The starting design is a 94-residue minibinder of four helices, set against a PTS EIIB type-3 domain-containing protein from Vagococcus.

Target sequence, possibly a single domain: MKKAILIYGPTPILFGIGNNKKLVKAVQTKINEEGLHWEFDFDSTESDPEAILKQGNALIVVLPTLELTFDKSLLPQDQLLQLSSLEYHQNDISRIIAFMKKN

Starting binder: SSSSASMIIRIAELMIKFLEKQGDLKHAKIVAGYLKKFKKRVKKYGSKGLEKEPDVINIIMAANDFIEFLEKIDPKEAKKLDKLLDKVLKKISQ

Co-folded model of the target and the binder:
């Protein structure tokens, strides 16, 4: 069972985290539908790269607001997936699922 | 493109106006801050590279959260804003 996480903070959350929850739920639903041996959850480390690395995450998905502010230098670059604003708006999880199928 | 910048400004202004009408001055001020920074950036550097501009991304993410909230109280308006945001994102992603 491989772990993937969504890096979502710090980001201003004006009206709750509904869109982030929608994204996580869509990925979890697709994992179950296709029988993928993955878990996908919110980051619990407060976006701390050293803690993320210690958790043994196989995929690290980064929200658009964090593209320039989340420190990726300590993380395996082949495990990072930077979401675009268009992907996020459309709830387009296809690259996340494709990664899980290949790995 | 200047039309993409105008659409982003319009989205931010629609959010601010609605939040002020609802009495949510705290969130209106946050969005107004993003808009102020964005306008300064456009004036200084023009309208290229908007997809990756931090203030554009902040407005877009705020708009997504706002649309989610608005779906609960005015679904027709939420759908209109959602289509406008989709159009802007497709345009600036090109």
């Amino acid at each position: 069972m491989k772990k993937a996480i969504l890096i979502y903070g710090p980001t201003p959350i004006l009206f709750g985290i509904g869109n982030n929850k929608k994204l996580v739920k869509a990925v979890q639903t697709k994992i179950n539908e296709e029988g993928l041996h993955w878990e996908f959850d919110f980051d619990s480390t407060e976006s701390d790269p050293e803690a993320i690395l210690k958790q043994g995450n196989a995929l690290i998905v980064v929200l658009p607001t964090l593209e320039l502010t989340f420190d990726k230098s300590l993380l395996p670059q082949d495990q990072l997936l930077q979401l675009s604003s268009l992907e996020y708006h459309q709830n387009d999880i296809s690259r996340i699922i494709a990664f899980m199928k290949k790995n | 493109s200047s039309s993409s910048a105008s659409m982003i400004i319009r989205i931010a202004e629609l959010m601010i106006k609605f939040l002020e009408k609802q009495g949510d001055l705290k969130h209106a001020k946050i969005v107004a801050g993003y808009l102020k920074k964005f306008k300064k950036r456009v004036k200084k550097y023009g309208s290229k590279g908007l997809e990756k501009e931090p203030d554009v991304i902040n407005i877009i993410m705020a708009a997504n959260d706002f649309i989610e909230f608005l779906e609960k109280i005015d679904p027709k308006e939420a759908k209109k804003l959602d289509k406008l945001l989709d159009k802007v994102l497709k345009k600036i992603s090109q």

The binder's third helix supplies most of the interface. Its Phe66 and Phe69, joined by Leu19 from the first helix, gather around target Phe15, while its Ile57 and Met61 cover target Pro64 and Thr65. The fourth helix lies along target Ser85, Leu86, His89 and Gln90. Every structure and binding effect described here is predicted by computation, not measured. Each round makes changes to the best binder so far, called the working design.

What happens with I60V, A62S and E68D, all in the third helix? Ile60 rests on target Ser85, Ala62 grazes target Leu14 and Phe15, and Glu68 lies against target Gly18. The variant is predicted to bind more tightly and becomes the working design. Val60 and Ser62 make only light contact, but Asp68 hydrogen-bonds to target Asn19 and forms a salt bridge with target Lys22. The shorter acid may place its charge better, though its effect is not isolated.

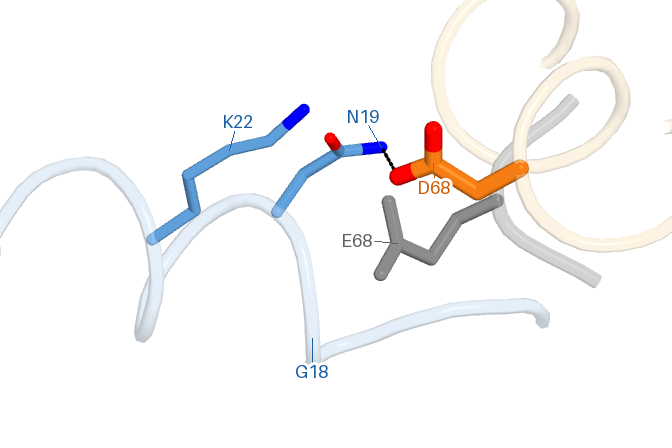
E68D beside target Gly18, Asn19 and Lys22, with the old side chain gray, the new one orange and target residues blue. Dashes in these pictures mark polar contacts in a single prediction; a bond that most other predictions lack is treated as absent in the text.

How do I30S and S62N fare? Ile30, in the second helix, has no stable target contact, and Ser62 skims target Ile13. Predicted binding is essentially unchanged, so the working design stays. Asn62 meets target Leu14 and hydrogen-bonds to its backbone, a gain that may be small or offset by losing Ile30.

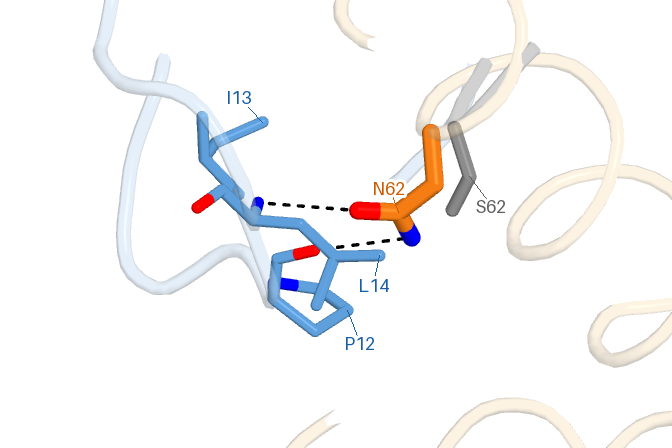
S62N near target Pro12, Ile13 and Leu14.

What about I30T, S62A and N64D? Ile30 and Ser62 sit as before, while Asn64 lies against target Tyr88 and His89, hydrogen-bonds to the latter, and makes a backbone hydrogen bond with target Asn19. This combination is predicted to be harmful. Thr30 and Ala62 reach target Leu14, but Asp64 keeps only target His89, suggesting that an acid cannot replace the neutral amide.

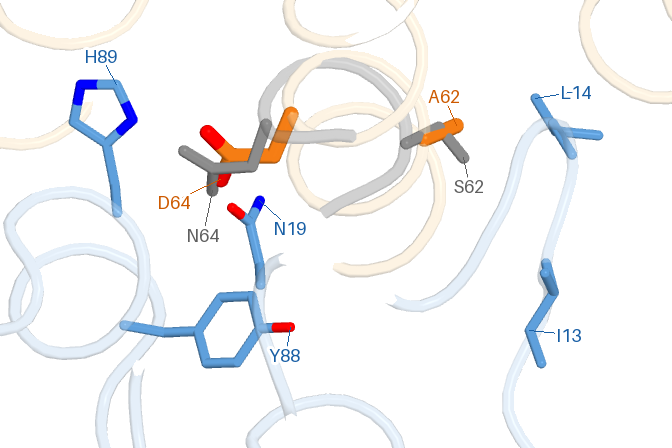
N64D and S62A among target Ile13, Leu14, Asn19, Tyr88 and His89.

What follows from N64H and F69D, when Asn64 spans target Asn19, Tyr88 and His89 and Phe69 presses on target Phe15? By the model, binding is far less likely. His64 keeps its neighbours but loses the backbone hydrogen bond, and Asp69 hardly reaches target Phe15. Although binder Asp65 gains a hydrogen bond to target Tyr88, trading aromatic packing for a charge probably costs more.

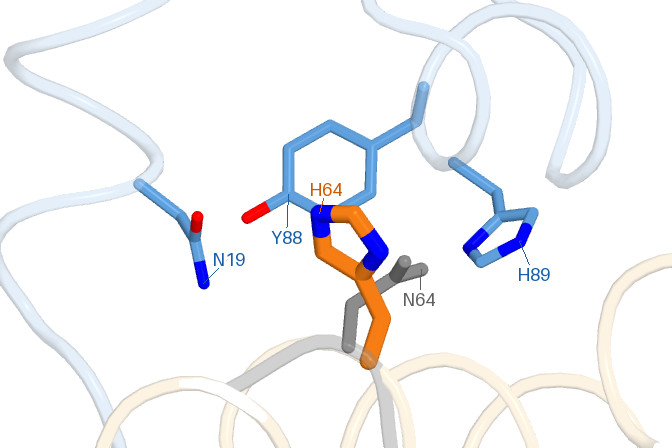
N64H with target Asn19, Tyr88 and His89.

How do the ring swaps Y34F and F66H turn out? In the second helix, Tyr34 hydrogen-bonds to the backbone of target Pro12, while Phe66 leans on target Phe15. The pair is predicted to be very harmful, and no reliable bound arrangement emerges. Losing the hydroxyl or making the ring at 66 more polar could be responsible.

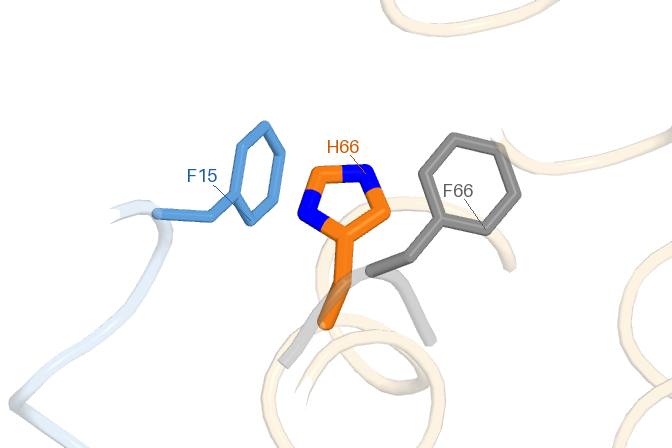
F66H beside target Phe15, with the variant overlaid on the earlier pose.

What do F69M, D82L and D86Q do? Phe69 contacts target Phe15. In the fourth helix, Asp82 brushes target His89, and Asp86 rests on that ring while hydrogen-bonding to target Gln90. This variant is much less likely to bind, by the model. Its placement is uncertain, so contacts cannot show which change matters.

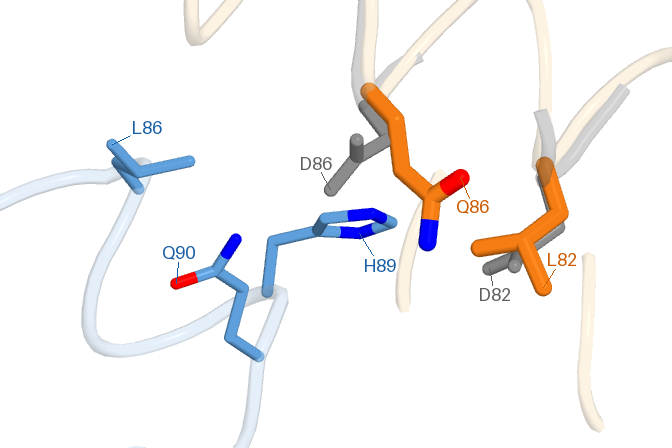
D86Q and D82L overlaid on the earlier pose, near target Leu86, His89 and Gln90.

Where do D68E and L89F lead? Asp68 pairs with target Asn19 and Lys22, and fourth-helix Leu89 nestles among target Ser85, Leu86 and His89. Far weaker binding is predicted, with no dependable pose. Both replacements are larger and may fit their sites poorly.

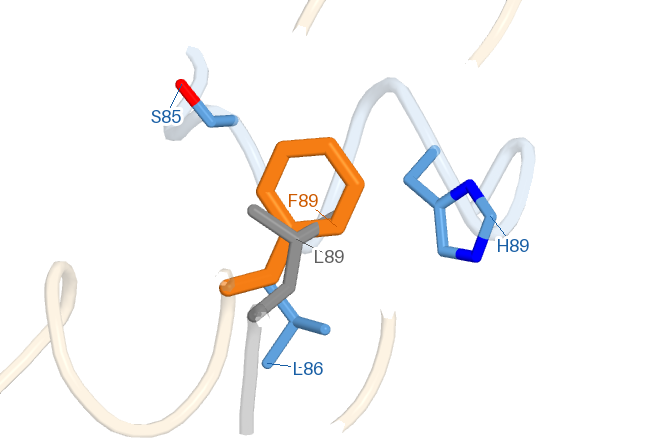
L89F with target Ser85, Leu86 and His89.

What if D68E comes with N64G and D86V instead? Between them, the old residues hold target Asn19, Lys22, Tyr88, His89 and Gln90. The model makes this design far less likely to bind. Each replacement makes only glancing contact, and binder Lys52 stops packing against target Glu67. A new hydrogen bond from binder Asp82 to target His89 apparently cannot replace the lost polar network.

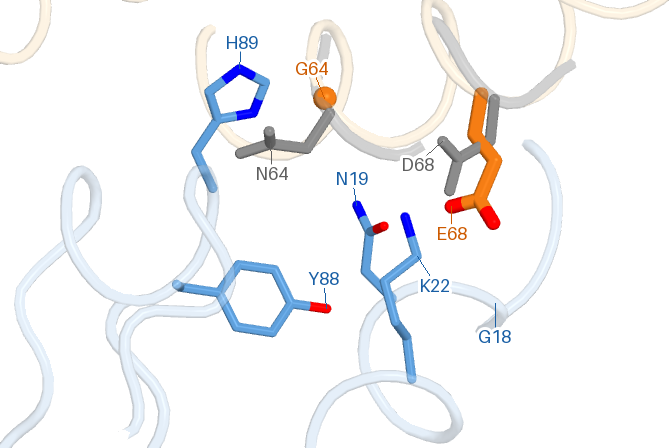
D68E and N64G near target Gly18, Asn19, Lys22, Tyr88 and His89.

How does the binder take K52R and N64M? Lys52, in a loop, forms a salt bridge with target Glu67, and Asn64 bonds to target Asn19 and His89. The changes are predicted to be strongly harmful, leaving no trustworthy pose. Arginine keeps the charge, but methionine lacks the amide's hydrogen-bonding groups, which is one possible cause.

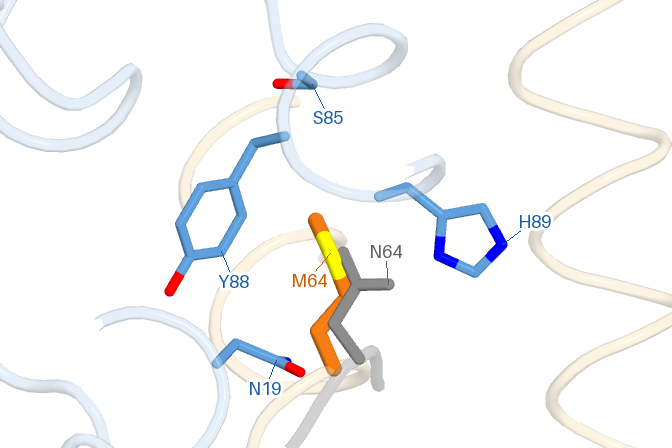
N64M among target Asn19, Ser85, Tyr88 and His89.

What comes of L14I in the first helix and G49N in a loop, where neither old residue steadily touches the target? The pair is predicted to be helpful and joins the working design. Neither new residue makes steady contact either, so the interface offers no explanation. An effect on the binder's own fold is possible.

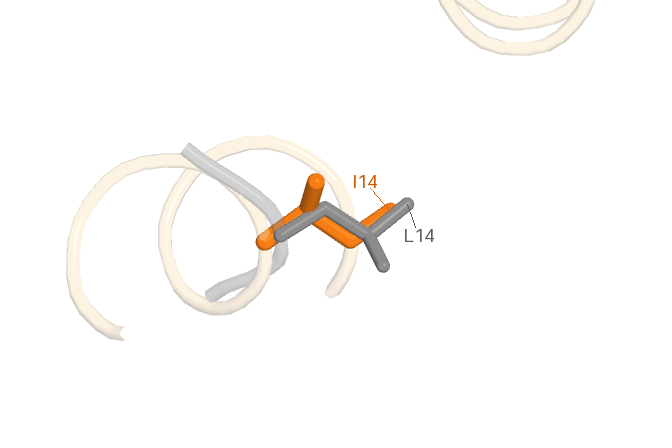
L14I in the binder, with no target residue close enough to draw.

What is the effect of the loop changes E51T and K52L? Glu51 grazes target Ser84, and Lys52 pairs with target Glu67. The design is predicted to bind much more weakly. Thr51 has no lasting contact, Leu52 only skims target Leu68, and binder Asn64 loses its backbone bond with target Asn19. The missing salt bridge may have anchored this end of the interface.

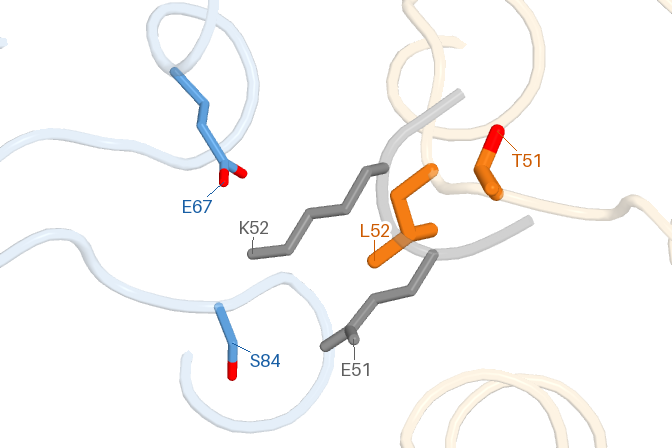
K52L and E51T near target Glu67 and Ser84.

How do S62W and F66K play out? Ser62 lightly touches target Ile13 and Phe15, and Phe66 sits against the latter. Binding becomes far less likely, by the model, and no convincing pose is found. Tryptophan may crowd the target loop, while lysine would bring charge to a greasy patch.

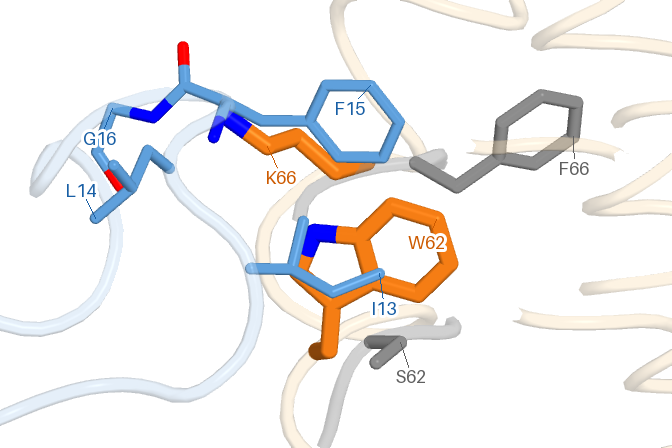
S62W and F66K overlaid on the earlier pose, beside target Ile13, Leu14, Phe15 and Gly16.

And E53D with F66I? Loop residue Glu53 has no regular target partner, while Phe66 contacts target Phe15. Tighter binding is predicted, and both changes enter the working design. Asp53 still lacks steady contact, but Ile66 fits against both target Leu14 and Phe15. Its branched hydrocarbon plausibly suits this patch better, although E53D could contribute.

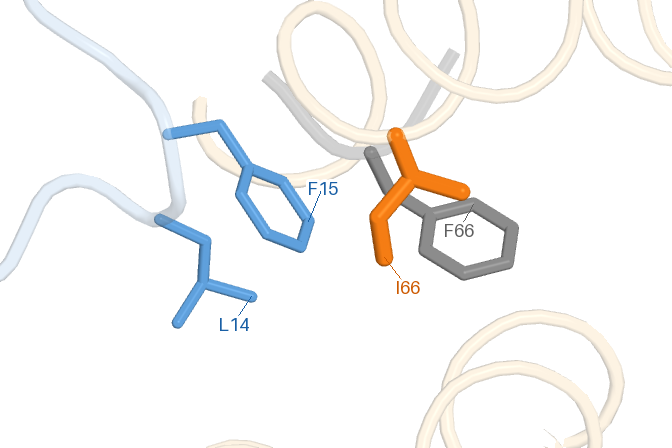
F66I beside target Leu14 and Phe15.

What results from N64D and D82A? Asn64 connects target Asn19, Tyr88 and His89, and Asp82 just reaches that histidine. The variant is predicted to bind far more weakly. The binder shifts: Asp64 meets target Pro64 and Thr65 and hydrogen-bonds to target Ser85, while Ala82 settles on target Ser85 and Leu86. Binder Lys52 and Pro54 lose their partners, and the new contacts seem not to compensate.

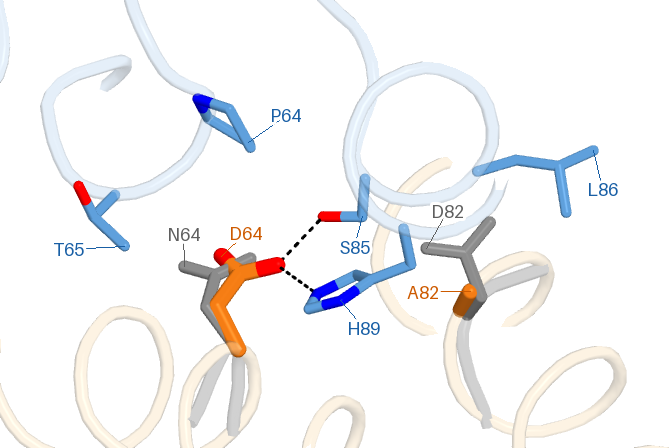
N64D and D82A near target Pro64, Thr65, Ser85, Leu86 and His89, with the old binder overlaid on the new pose.

How do L19F, D82E and L85M compare? Leu19 rests on target Phe15, while Leu85 and, faintly, Asp82 touch target His89. Together they are predicted to be very harmful. The replacements keep those contacts and Phe19 adds target Leu14, though binder Asp86 stops packing against target His89. These modest differences do not explain so large a drop.

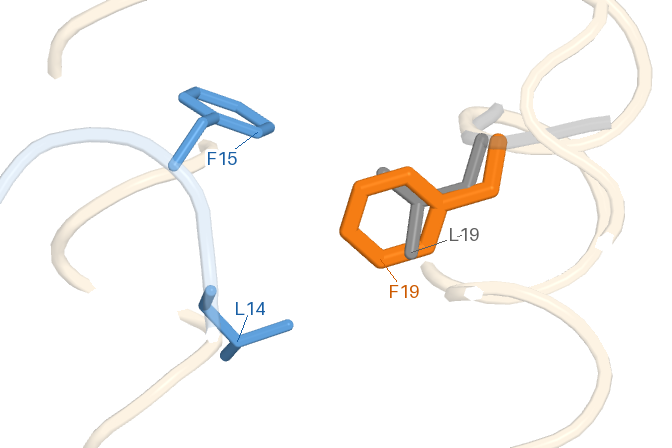
L19F with target Leu14 and Phe15.

What happens when S62A, N64D and I66F are combined? Ser62 brushes target Pro12 and Leu14, Asn64 has its usual partners, and Ile66 covers target Leu14 and Phe15. The prediction is weaker binding. Ala62 and Phe66 make no steady contact, Asp64 retains only target His89, and binder Asp68 loses its salt bridge. Both nonpolar and polar losses probably count.

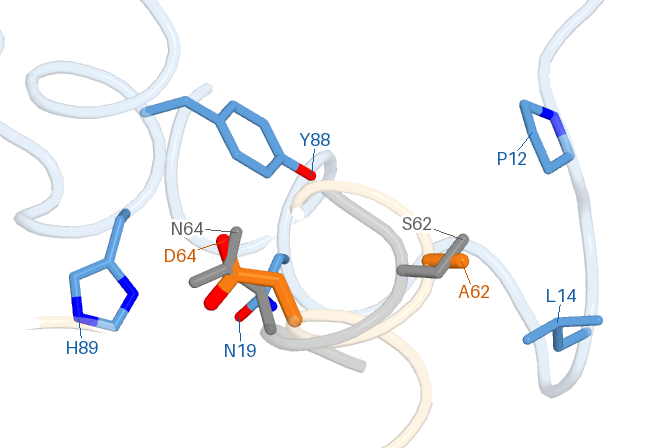
N64D and S62A near target Pro12, Leu14, Asn19, Tyr88 and His89.

What about H27T alongside N64D? His27, in the second helix, only grazes target Leu14, while Asn64 links target Asn19, Tyr88 and His89. By the model, this design is less likely to bind. Thr27 keeps the light touch, whereas Asp64 again loses target Asn19 and Tyr88, making it the likelier cause.

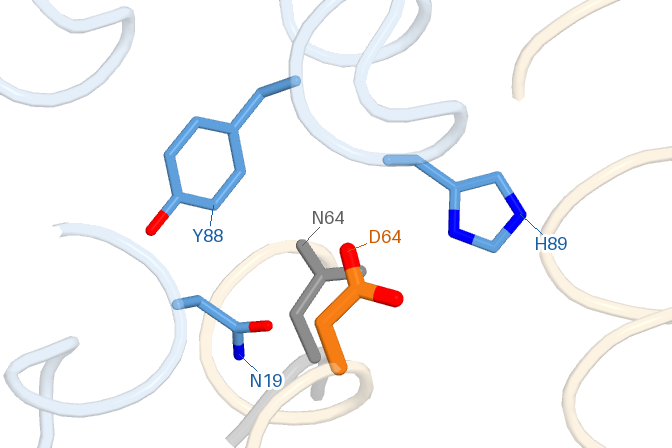
N64D beside target Asn19, Tyr88 and His89.

How does V60I fare with N64D? Val60 scarcely meets target Ser85, and Asn64 sits as before. Much weaker binding is predicted. Ile60 regains fuller contact with target Ser85, but Asp64 holds only target His89. The lost amide contacts probably matter, though they do not explain why the drop exceeds the previous round's.

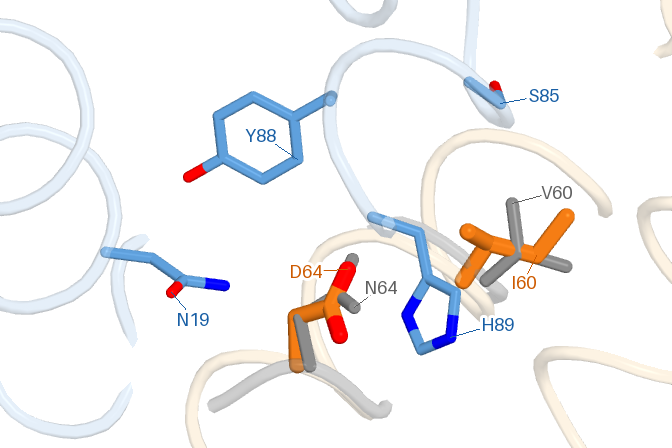
N64D and V60I with target Asn19, Ser85, Tyr88 and His89.

What do the third-helix changes D65L and I66V bring? Asp65 lies against target Phe15 and hydrogen-bonds to target Asn19, while Ile66 spans target Leu14 and Phe15. They are predicted to be harmful. Leu65 keeps both neighbours without the hydrogen bond, Val66 loses target Leu14, and binder Asp68 loses its salt bridge. Leucine cannot supply the polar link, and valine may be too short.

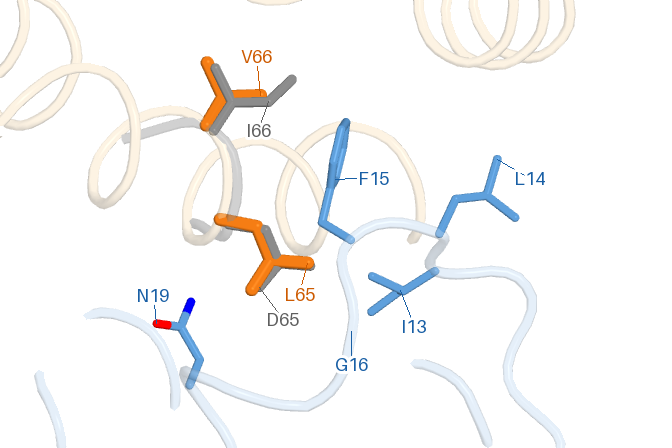
D65L and I66V among target Ile13, Leu14, Phe15, Gly16 and Asn19.

The best design overall carries L14I, G49N, E53D, I60V, A62S, F66I and E68D. It is predicted to bind far more tightly than the starting design, and its interface is modelled with confidence.

Final binder: SSSSASMIIRIAEIMIKFLEKQGDLKHAKIVAGYLKKFKKRVKKYGSKNLEKDPDVINIVMSANDIIDFLEKIDPKEAKKLDKLLDKVLKKISQ

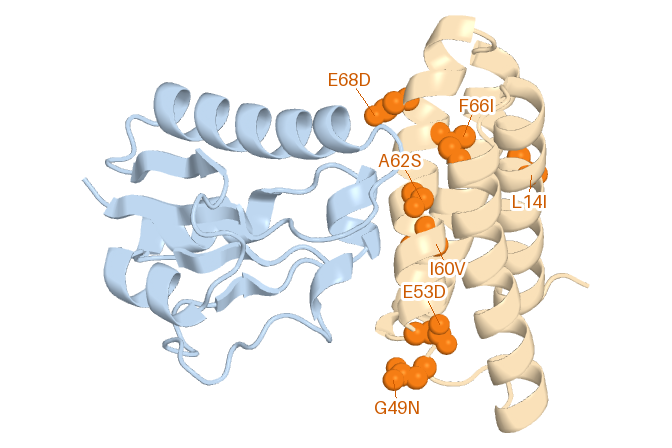
The whole final complex, with the target pale blue, the binder pale orange and side chains that differ from the start as orange spheres.

Because changes always come in groups, preferences at single positions are inferences. Around target Leu14 and Phe15, the predictions favor a nonpolar cluster of binder Leu19, Ile66 and Phe69. Beside it, they favor short polar side chains: Asn64 for target Asn19, Tyr88 and His89, Asp65 for target Asn19, and Asp68 for target Asn19 and Lys22. They also favor keeping the positive Lys52 opposite target Glu67, and binder Leu85, Asp86 and Leu89 around target His89. Binder Pro54, Ile57, Met61 and Lys90 add packing but are untested.

The predictions argue against replacing binder Asn64, since every variant that does so fares worse. They also disfavor charged or polar residues at binder positions 66 and 69, bulky rings at 19, 62 and 89, and hydrocarbon side chains in place of those that form salt bridges or hydrogen bonds.